Tuning a nanobody against a Leptospira lipoprotein

The target is a TIGR04452 family lipoprotein from Leptospira, or possibly one domain of it: MKHKIKIILFTIFINYCSITGYEGEKGSEVKKSLSELLISLALADNNTESNLIIVNIFLNRIEDKTYYREDPVADCKKRISYLFLRILDSNFTFQINCNLKAKGYFN

The starting binder is a nanobody of 117 residues: EVQLVESGGGLVQPGRSLTLSCAASGFTVSTYVMGWYRQAPGKQRELVAAIFAEVSYYADSVKGRFTISRDNAKNSIYLQMNSLRPEDTALYYCAARSPASREFEYWGQGTQVTVSS

The predicted pose of the binder on its target:
Amino acid sequence: MKHKIKIILFTIFINYCSITGYEGEKGSEVKKSLSELLISLALADNNTESNLIIVNIFLNRIEDKTYYREDPVADCKKRISYLFLRILDSNFTFQINCNLKAKGYFN
Amino acid sequence: EVQLVESGGGLVQPGRSLTLSCAASGFTVSTYVMGWYRQAPGKQRELVAAIFAEVSYYADSVKGRFTISRDNAKNSIYLQMNSLRPEDTALYYCAARSPASREFEYWGQGTQVTVSS
């Protein structure tokens, strides 16, 4: 009796998370995809060493086991991708302007 | 061997439209920063539009009138030029850059666009 009730509650909970879109991008995967973009951008800029330090600081703020909302992650990738198009502007400044949002009930 | 081949230039009246095409070989356009440059007589070459991943860039002088696009299946990029003005008259170049490189490494021969009555 108790075992069947726990199985039913687990099934309901799993379906609730899927229905609500509670799944996000895991921080380790977010870090990997952003690292590929940011390292390439830092290599293309004249101040590679200082830019790689900035990249490392930013990536280390991403928690590997935390899940992040997909829309802010996609927006961050677009902002970084746009810098590749602006790198030759005389006013270009290497900046990481991303507002990633952890996905969770207690935020 | 890397090649970029532009086409679609010509003589058009002000207010009309043209579509430029650039077919690439020797690399995959979806992994490069792709751009359109133009050079008018006596002027420096200027970036008109660029595309990388899911984002595009436009010079202020062409925003709202020009659209860059990419067709990965044809390994090509395009520049749709609407509401053409005499000041858009230039030799238009397709260019490609590795994401890790600061400068565009590969250039086409150019296609002439002339906007005149």

The site spans two mostly helical stretches of the target, Leu37 to Thr48 and Lys78 to Leu88. At the start, the binder's CDR2 loop lies against the second stretch, while CDR3 reaches both. Numbering runs sequentially along each chain, with no antibody scheme. All structures here are computer models, and the effects on binding are predicted from them rather than measured. Each mutant is built on the best design so far, the template, and compared with it.

What happens if binder valine 33 goes to methionine and tyrosine 57 to phenylalanine?

Result: Predicted affinity falls sharply, and the binder has no reliable placement. In the template, Val33 of CDR1 grazes target Phe84 and Leu85, while Tyr57 of CDR2 rests on target Tyr82, Leu85 and Arg86. The longer methionine or the missing hydroxyl could be responsible.

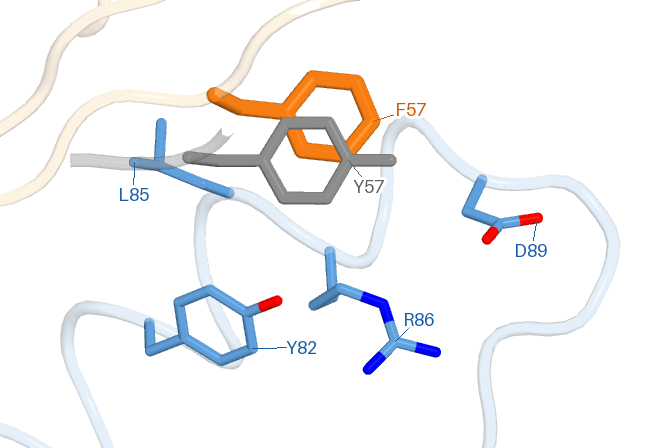
Tyrosine 57 to phenylalanine, with the old side chain gray, the new one orange, and target Tyr82, Leu85, Arg86 and Asp89 blue. Only one of the repeated predictions is pictured each time, with dashes for its possible hydrogen bonds; the text follows the consensus of the predictions, so the two can differ.

How about isoleucine 51 to phenylalanine and phenylalanine 52 to valine, both in CDR2?

Result: The modelled interface deteriorates badly, leaving the pose uncertain. Ile51 only brushes target Leu85, but Phe52 covers target Ser81, Phe84 and Leu85. Moving the ring back one position may strip that surface while crowding the nanobody itself.

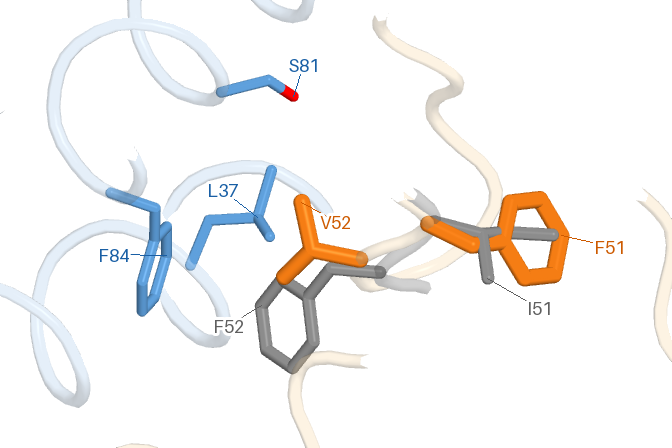
Phenylalanine 52 to valine and isoleucine 51 to phenylalanine near target Leu37, Ser81 and Phe84, with the old binder overlaid on the new pose.

What do serine 56 to methionine in CDR2 and proline 99 to leucine in CDR3 do?

Result: Predicted affinity holds about level, and the template stays. Met56 skims target Tyr82 and Leu85 as serine does, and Leu99 takes over proline's contact with target Phe84. The larger side chains find no new partners.

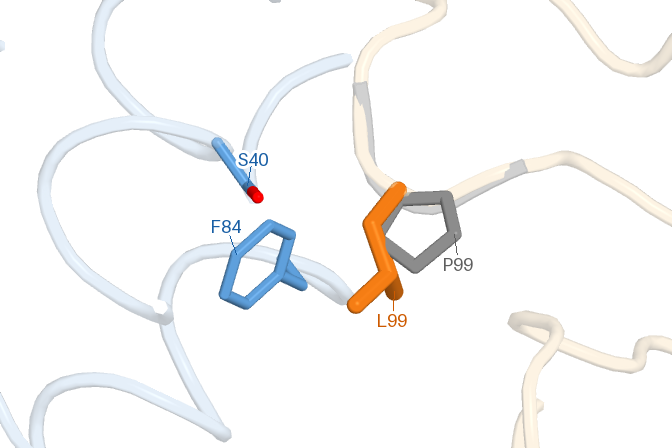
Proline 99 to leucine beside target Ser40 and Phe84.

What if CDR3 arginine 97 goes to leucine?

Result: Predicted affinity falls steeply, with no dependable pose. Arg97 donates a hydrogen bond to the backbone of target Phe84. Leucine is shorter and has no side-chain donor, which plausibly explains the loss.

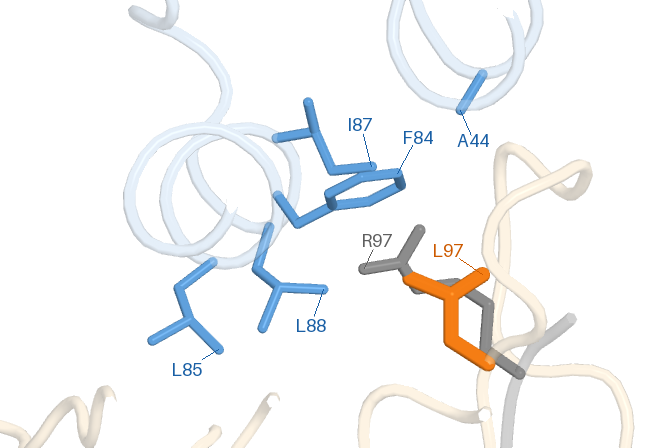
Arginine 97 to leucine among target Ala44, Phe84, Leu85, Ile87 and Leu88.

How does valine 55 to leucine fare in CDR2?

Result: The modelled interface deteriorates severely, and the binder's position becomes unclear. Val55 nestles among target Lys78, Ser81, Tyr82 and Leu85, along one face of a helix. Leucine is hydrophobic too, so its extra length and different branching are the likely trouble.

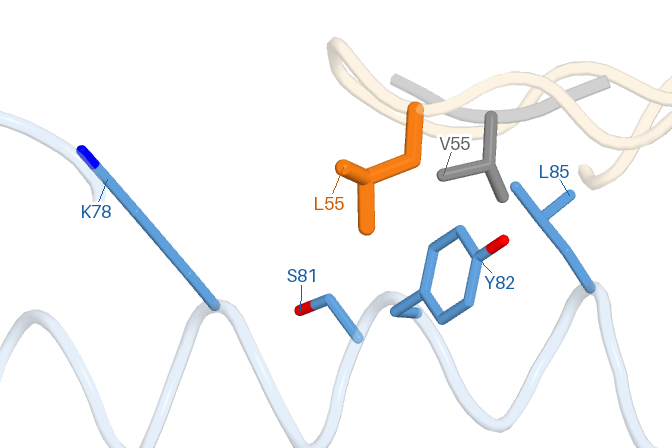
Valine 55 to leucine against target Lys78, Ser81, Tyr82 and Leu85.

And alanine 53 to glutamate, in the same loop?

Result: Predicted affinity is essentially unchanged, so the swap is not kept. Glu53 leans on target Ser81, which alanine hardly reaches, but the added contact seems to be worth little.

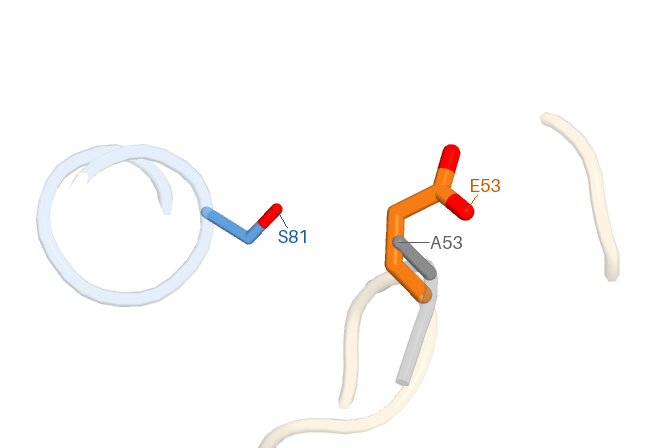
Alanine 53 to glutamate next to target Ser81.

What comes of changing binder arginine 97 to tyrosine?

Result: Predicted affinity falls a long way, and no trustworthy pose emerges. Tyrosine can donate a hydrogen bond, but its rigid ring may not reach the backbone of target Phe84 as arginine does. Like leucine, it also removes a positive charge.

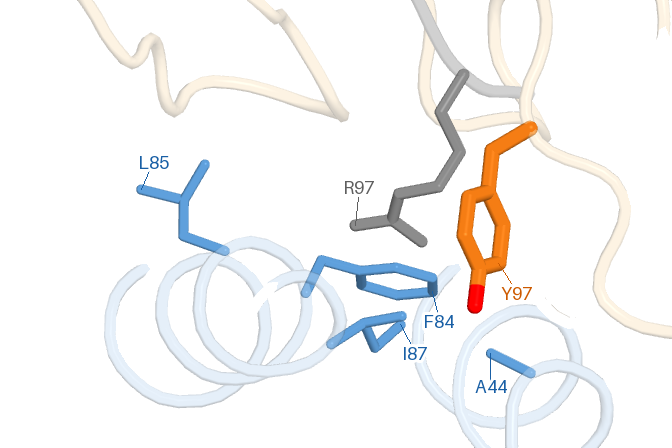
Arginine 97 to tyrosine with target Ala44, Phe84, Leu85 and Ile87.

What about proline 99 to isoleucine with alanine 100 to valine in CDR3?

Result: The modelled interface is about as good as before, and the template stands. Ile99 keeps the contact with target Phe84 and adds Ser40, while Val100 trades target Leu43 for Ser40. The contacts shift without an evident net gain.

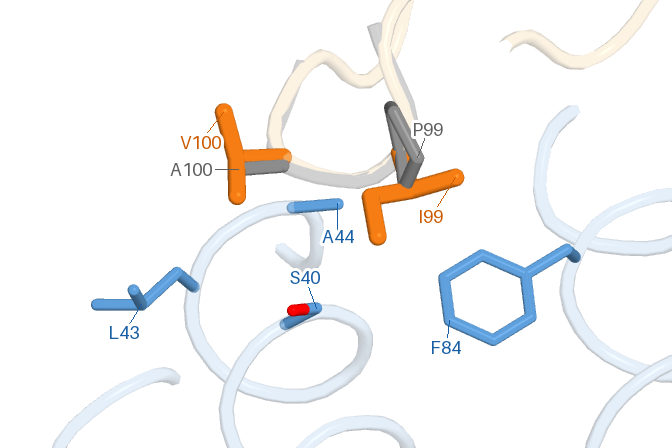
Proline 99 to isoleucine and alanine 100 to valine near target Ser40, Leu43, Ala44 and Phe84.

How does CDR3 respond to alanine 100 to proline and arginine 102 to lysine?

Result: Predicted affinity rises, and this mutant becomes the template. Pro100 retains the contact with target Leu43, adds Ser40, and forms a hydrogen bond between its own backbone and that of target Ala44. Position 102 gives up a salt bridge to target Asp45 and a contact with Asn46. In exchange, lysine hydrogen-bonds to target Thr48 and the backbones of Leu43 and Asp45, and lies against Ala44. Binder Val33 also settles onto target Phe84. Proline may stiffen the loop while lysine's compact tip fits among several acceptors, but neither swap is tested alone.

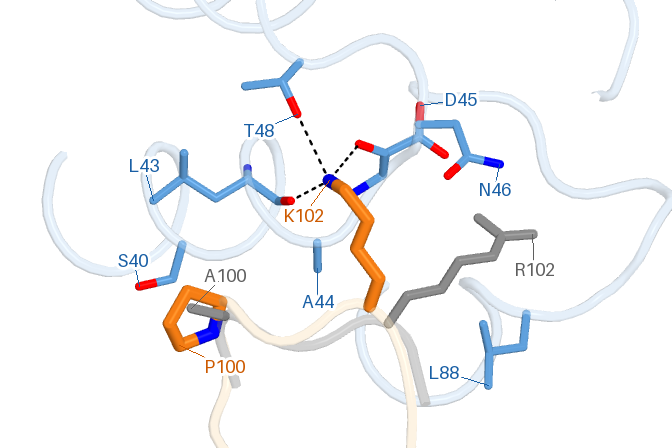
Arginine 102 to lysine and alanine 100 to proline facing target Ser40, Leu43, Ala44, Asp45, Asn46 and Thr48.

What follows from binder tyrosine 57 to methionine together with proline 99 to leucine?

Result: The modelled interface improves, and both swaps join the template. Met57 still meets target Leu85 and Arg86 but exchanges Tyr82 for Leu88, while Leu99 stays on target Phe84. Binder Arg97 and framework Leu47 also gain contact with target Leu88. Meanwhile, binder Phe52 leaves target Leu85, and Arg97 loses its hydrogen bond to target Phe84. Better burial of the target's Leu88 may outweigh those losses, though the credit belongs to the pair of swaps.

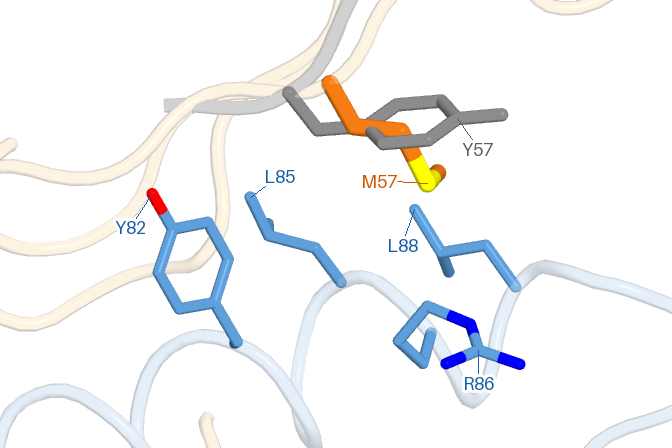
Tyrosine 57 to methionine alongside target Tyr82, Leu85, Arg86 and Leu88.

What if CDR3 arginine 97 goes to glutamate and leucine 99 to glutamine?

Result: Predicted affinity falls heavily, and the complex cannot be modelled with confidence. In the template, Arg97 lies on target Leu88 and Leu99 on target Phe84. Reversing one charge and putting an amide beside an aromatic ring could each disturb this hydrophobic patch.

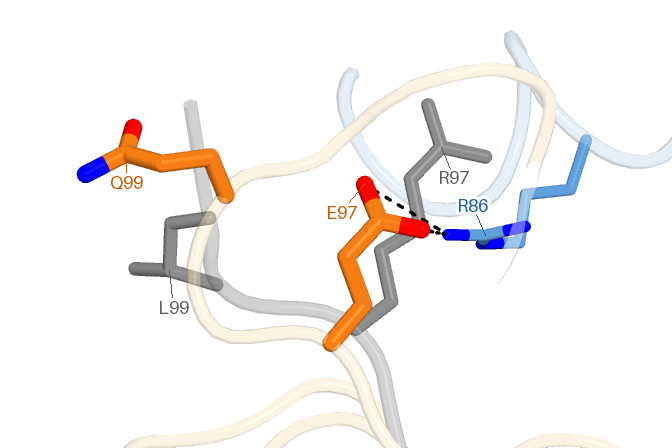
Arginine 97 to glutamate and leucine 99 to glutamine with target Arg86, the old binder overlaid on the new pose.

What does serine 56 to tyrosine do in CDR2?

Result: Predicted affinity rises, and Tyr56 is carried forward. Both side chains only graze target Tyr82 and Leu85, so the contacts do not explain the gain.

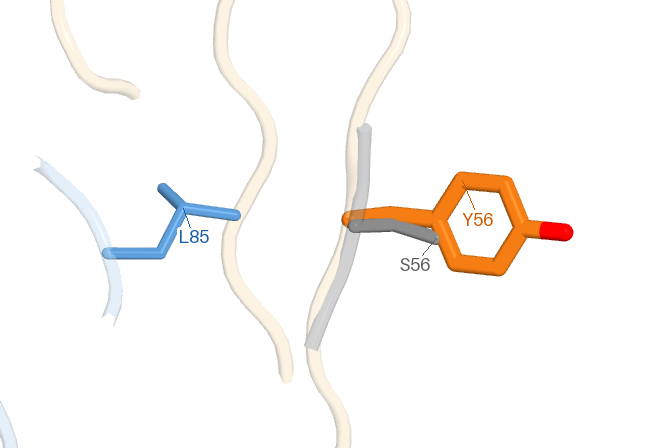
Serine 56 to tyrosine near target Leu85.

How about binder leucine 99 to glutamate?

Result: The modelled interface deteriorates drastically, with no convincing pose. Leucine offers target Phe84 a nonpolar surface, whereas a carboxylate is probably costly to pull out of water and bury there.

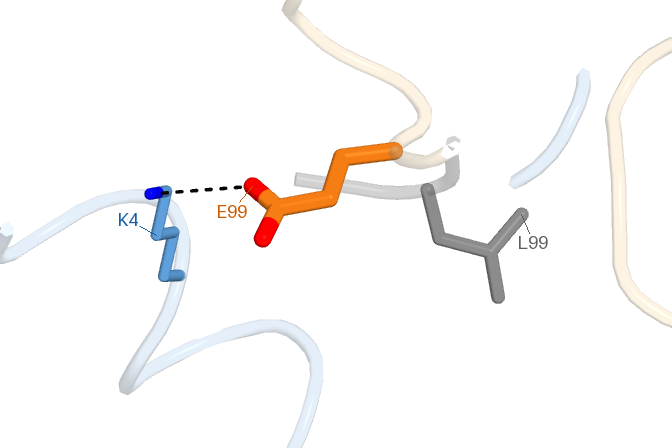
Leucine 99 to glutamate with target Lys4, the old binder overlaid on the new pose.

And binder leucine 99 to isoleucine?

Result: Predicted affinity falls sharply. Ile99 still meets target Phe84 and even adds Ser40, so the contacts give no clear reason. Isoleucine is tolerated in the earlier mutant with Val100, which suggests that its fit depends on its surroundings, perhaps including the neighbouring Pro100.

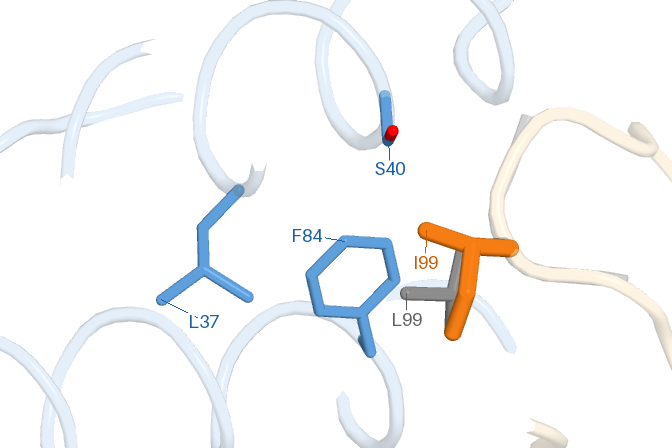
Leucine 99 to isoleucine beside target Leu37, Ser40 and Phe84.

What happens with leucine 99 to alanine and lysine 102 to arginine in CDR3?

Result: The modelled interface deteriorates greatly, and the pose is left in doubt. Alanine has little surface to offer target Phe84, and arginine may not reproduce lysine's hydrogen bonds to target Leu43, Asp45 and Thr48. Either swap could account for the damage.

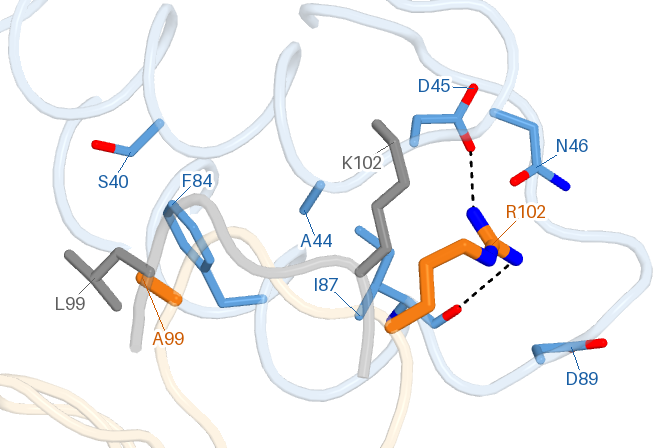
Lysine 102 to arginine and leucine 99 to alanine, with target residues including Ser40, Ala44, Asp45, Asn46 and Phe84.

What about binder tyrosine 56 to aspartate with lysine 102 to serine?

Result: Predicted affinity falls. Ser102 loses lysine's hydrogen bonds and only brushes target Ala44, while Asp56 remains at the fringe of target Tyr82 and Leu85. Binder Arg97 also shifts, leaving target Leu88 and moving a hydrogen bond from the backbone of target Ala44 to that of Phe84. The lost lysine network is a plausible cause, but removing Tyr56 may matter too.

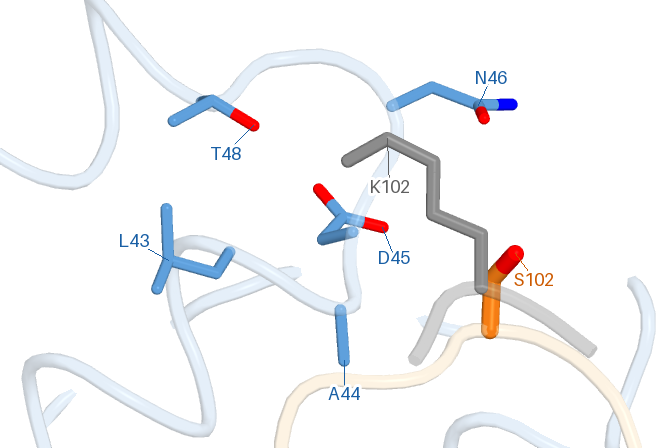
Lysine 102 to serine facing target Leu43, Ala44, Asp45, Asn46 and Thr48.

How do proline 100 to glycine and serine 101 to threonine fare in CDR3?

Result: The modelled interface deteriorates. Gly100 makes only glancing contacts, without proline's hold on target Leu43 or its backbone hydrogen bond to Ala44. Thr101, like serine, scarcely reaches target Ala44. A floppier loop is a reasonable guess, although the swaps are not separated.

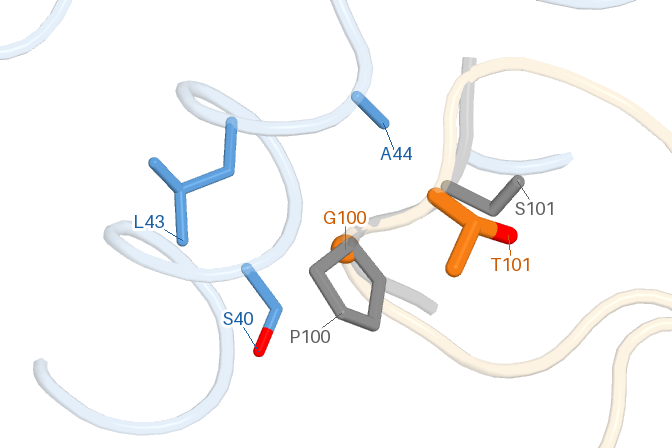
Proline 100 to glycine and serine 101 to threonine near target Ser40, Leu43 and Ala44.

The best design overall carries Tyr56, Met57, Leu99, Pro100 and Lys102. Its interface is modelled with confidence, and its predicted affinity is far above that of the start.

Its sequence is: EVQLVESGGGLVQPGRSLTLSCAASGFTVSTYVMGWYRQAPGKQRELVAAIFAEVYMYADSVKGRFTISRDNAKNSIYLQMNSLRPEDTALYYCAARSLPSKEFEYWGQGTQVTVSS

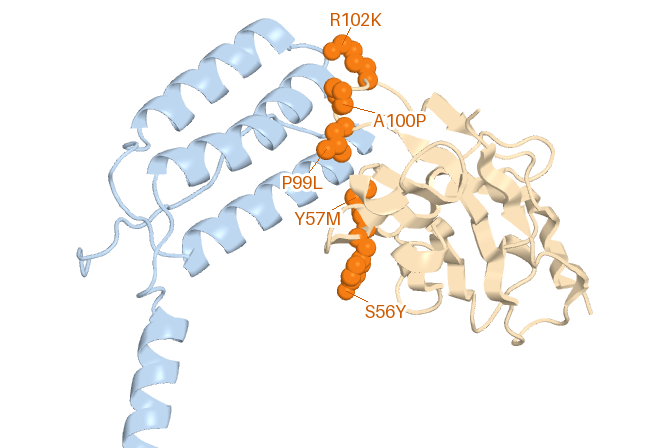
The whole final complex, with the target pale blue, the binder pale orange, and side chains that differ from the start as orange spheres.

Against this target, the predictions favor closely fitted, mostly nonpolar side chains along the helix from Lys78 to Leu88. That means a small valine at binder position 55, an aromatic ring at 52, and leucine at 99 against target Phe84. Binder Leu47, Met57, Arg97 and Phe104 gather around target Leu88, with the long arginine also donating a hydrogen bond to the target backbone. Tyrosine is favored at binder position 56, for reasons the contacts leave open.

From target Leu43 to Thr48, the predictions favor hydrogen bonds, largely to the backbone, supplied by binder Pro100 and Lys102 together. They argue against replacing binder Arg97, enlarging Val55 to leucine, or putting a negative charge at 99, and mutants that shrink 52, 100 or 102 alongside another swap also lose ground. Similar chemistry is no guarantee of a similar fit: in the final loop, even isoleucine for Leu99 is predicted to be very costly.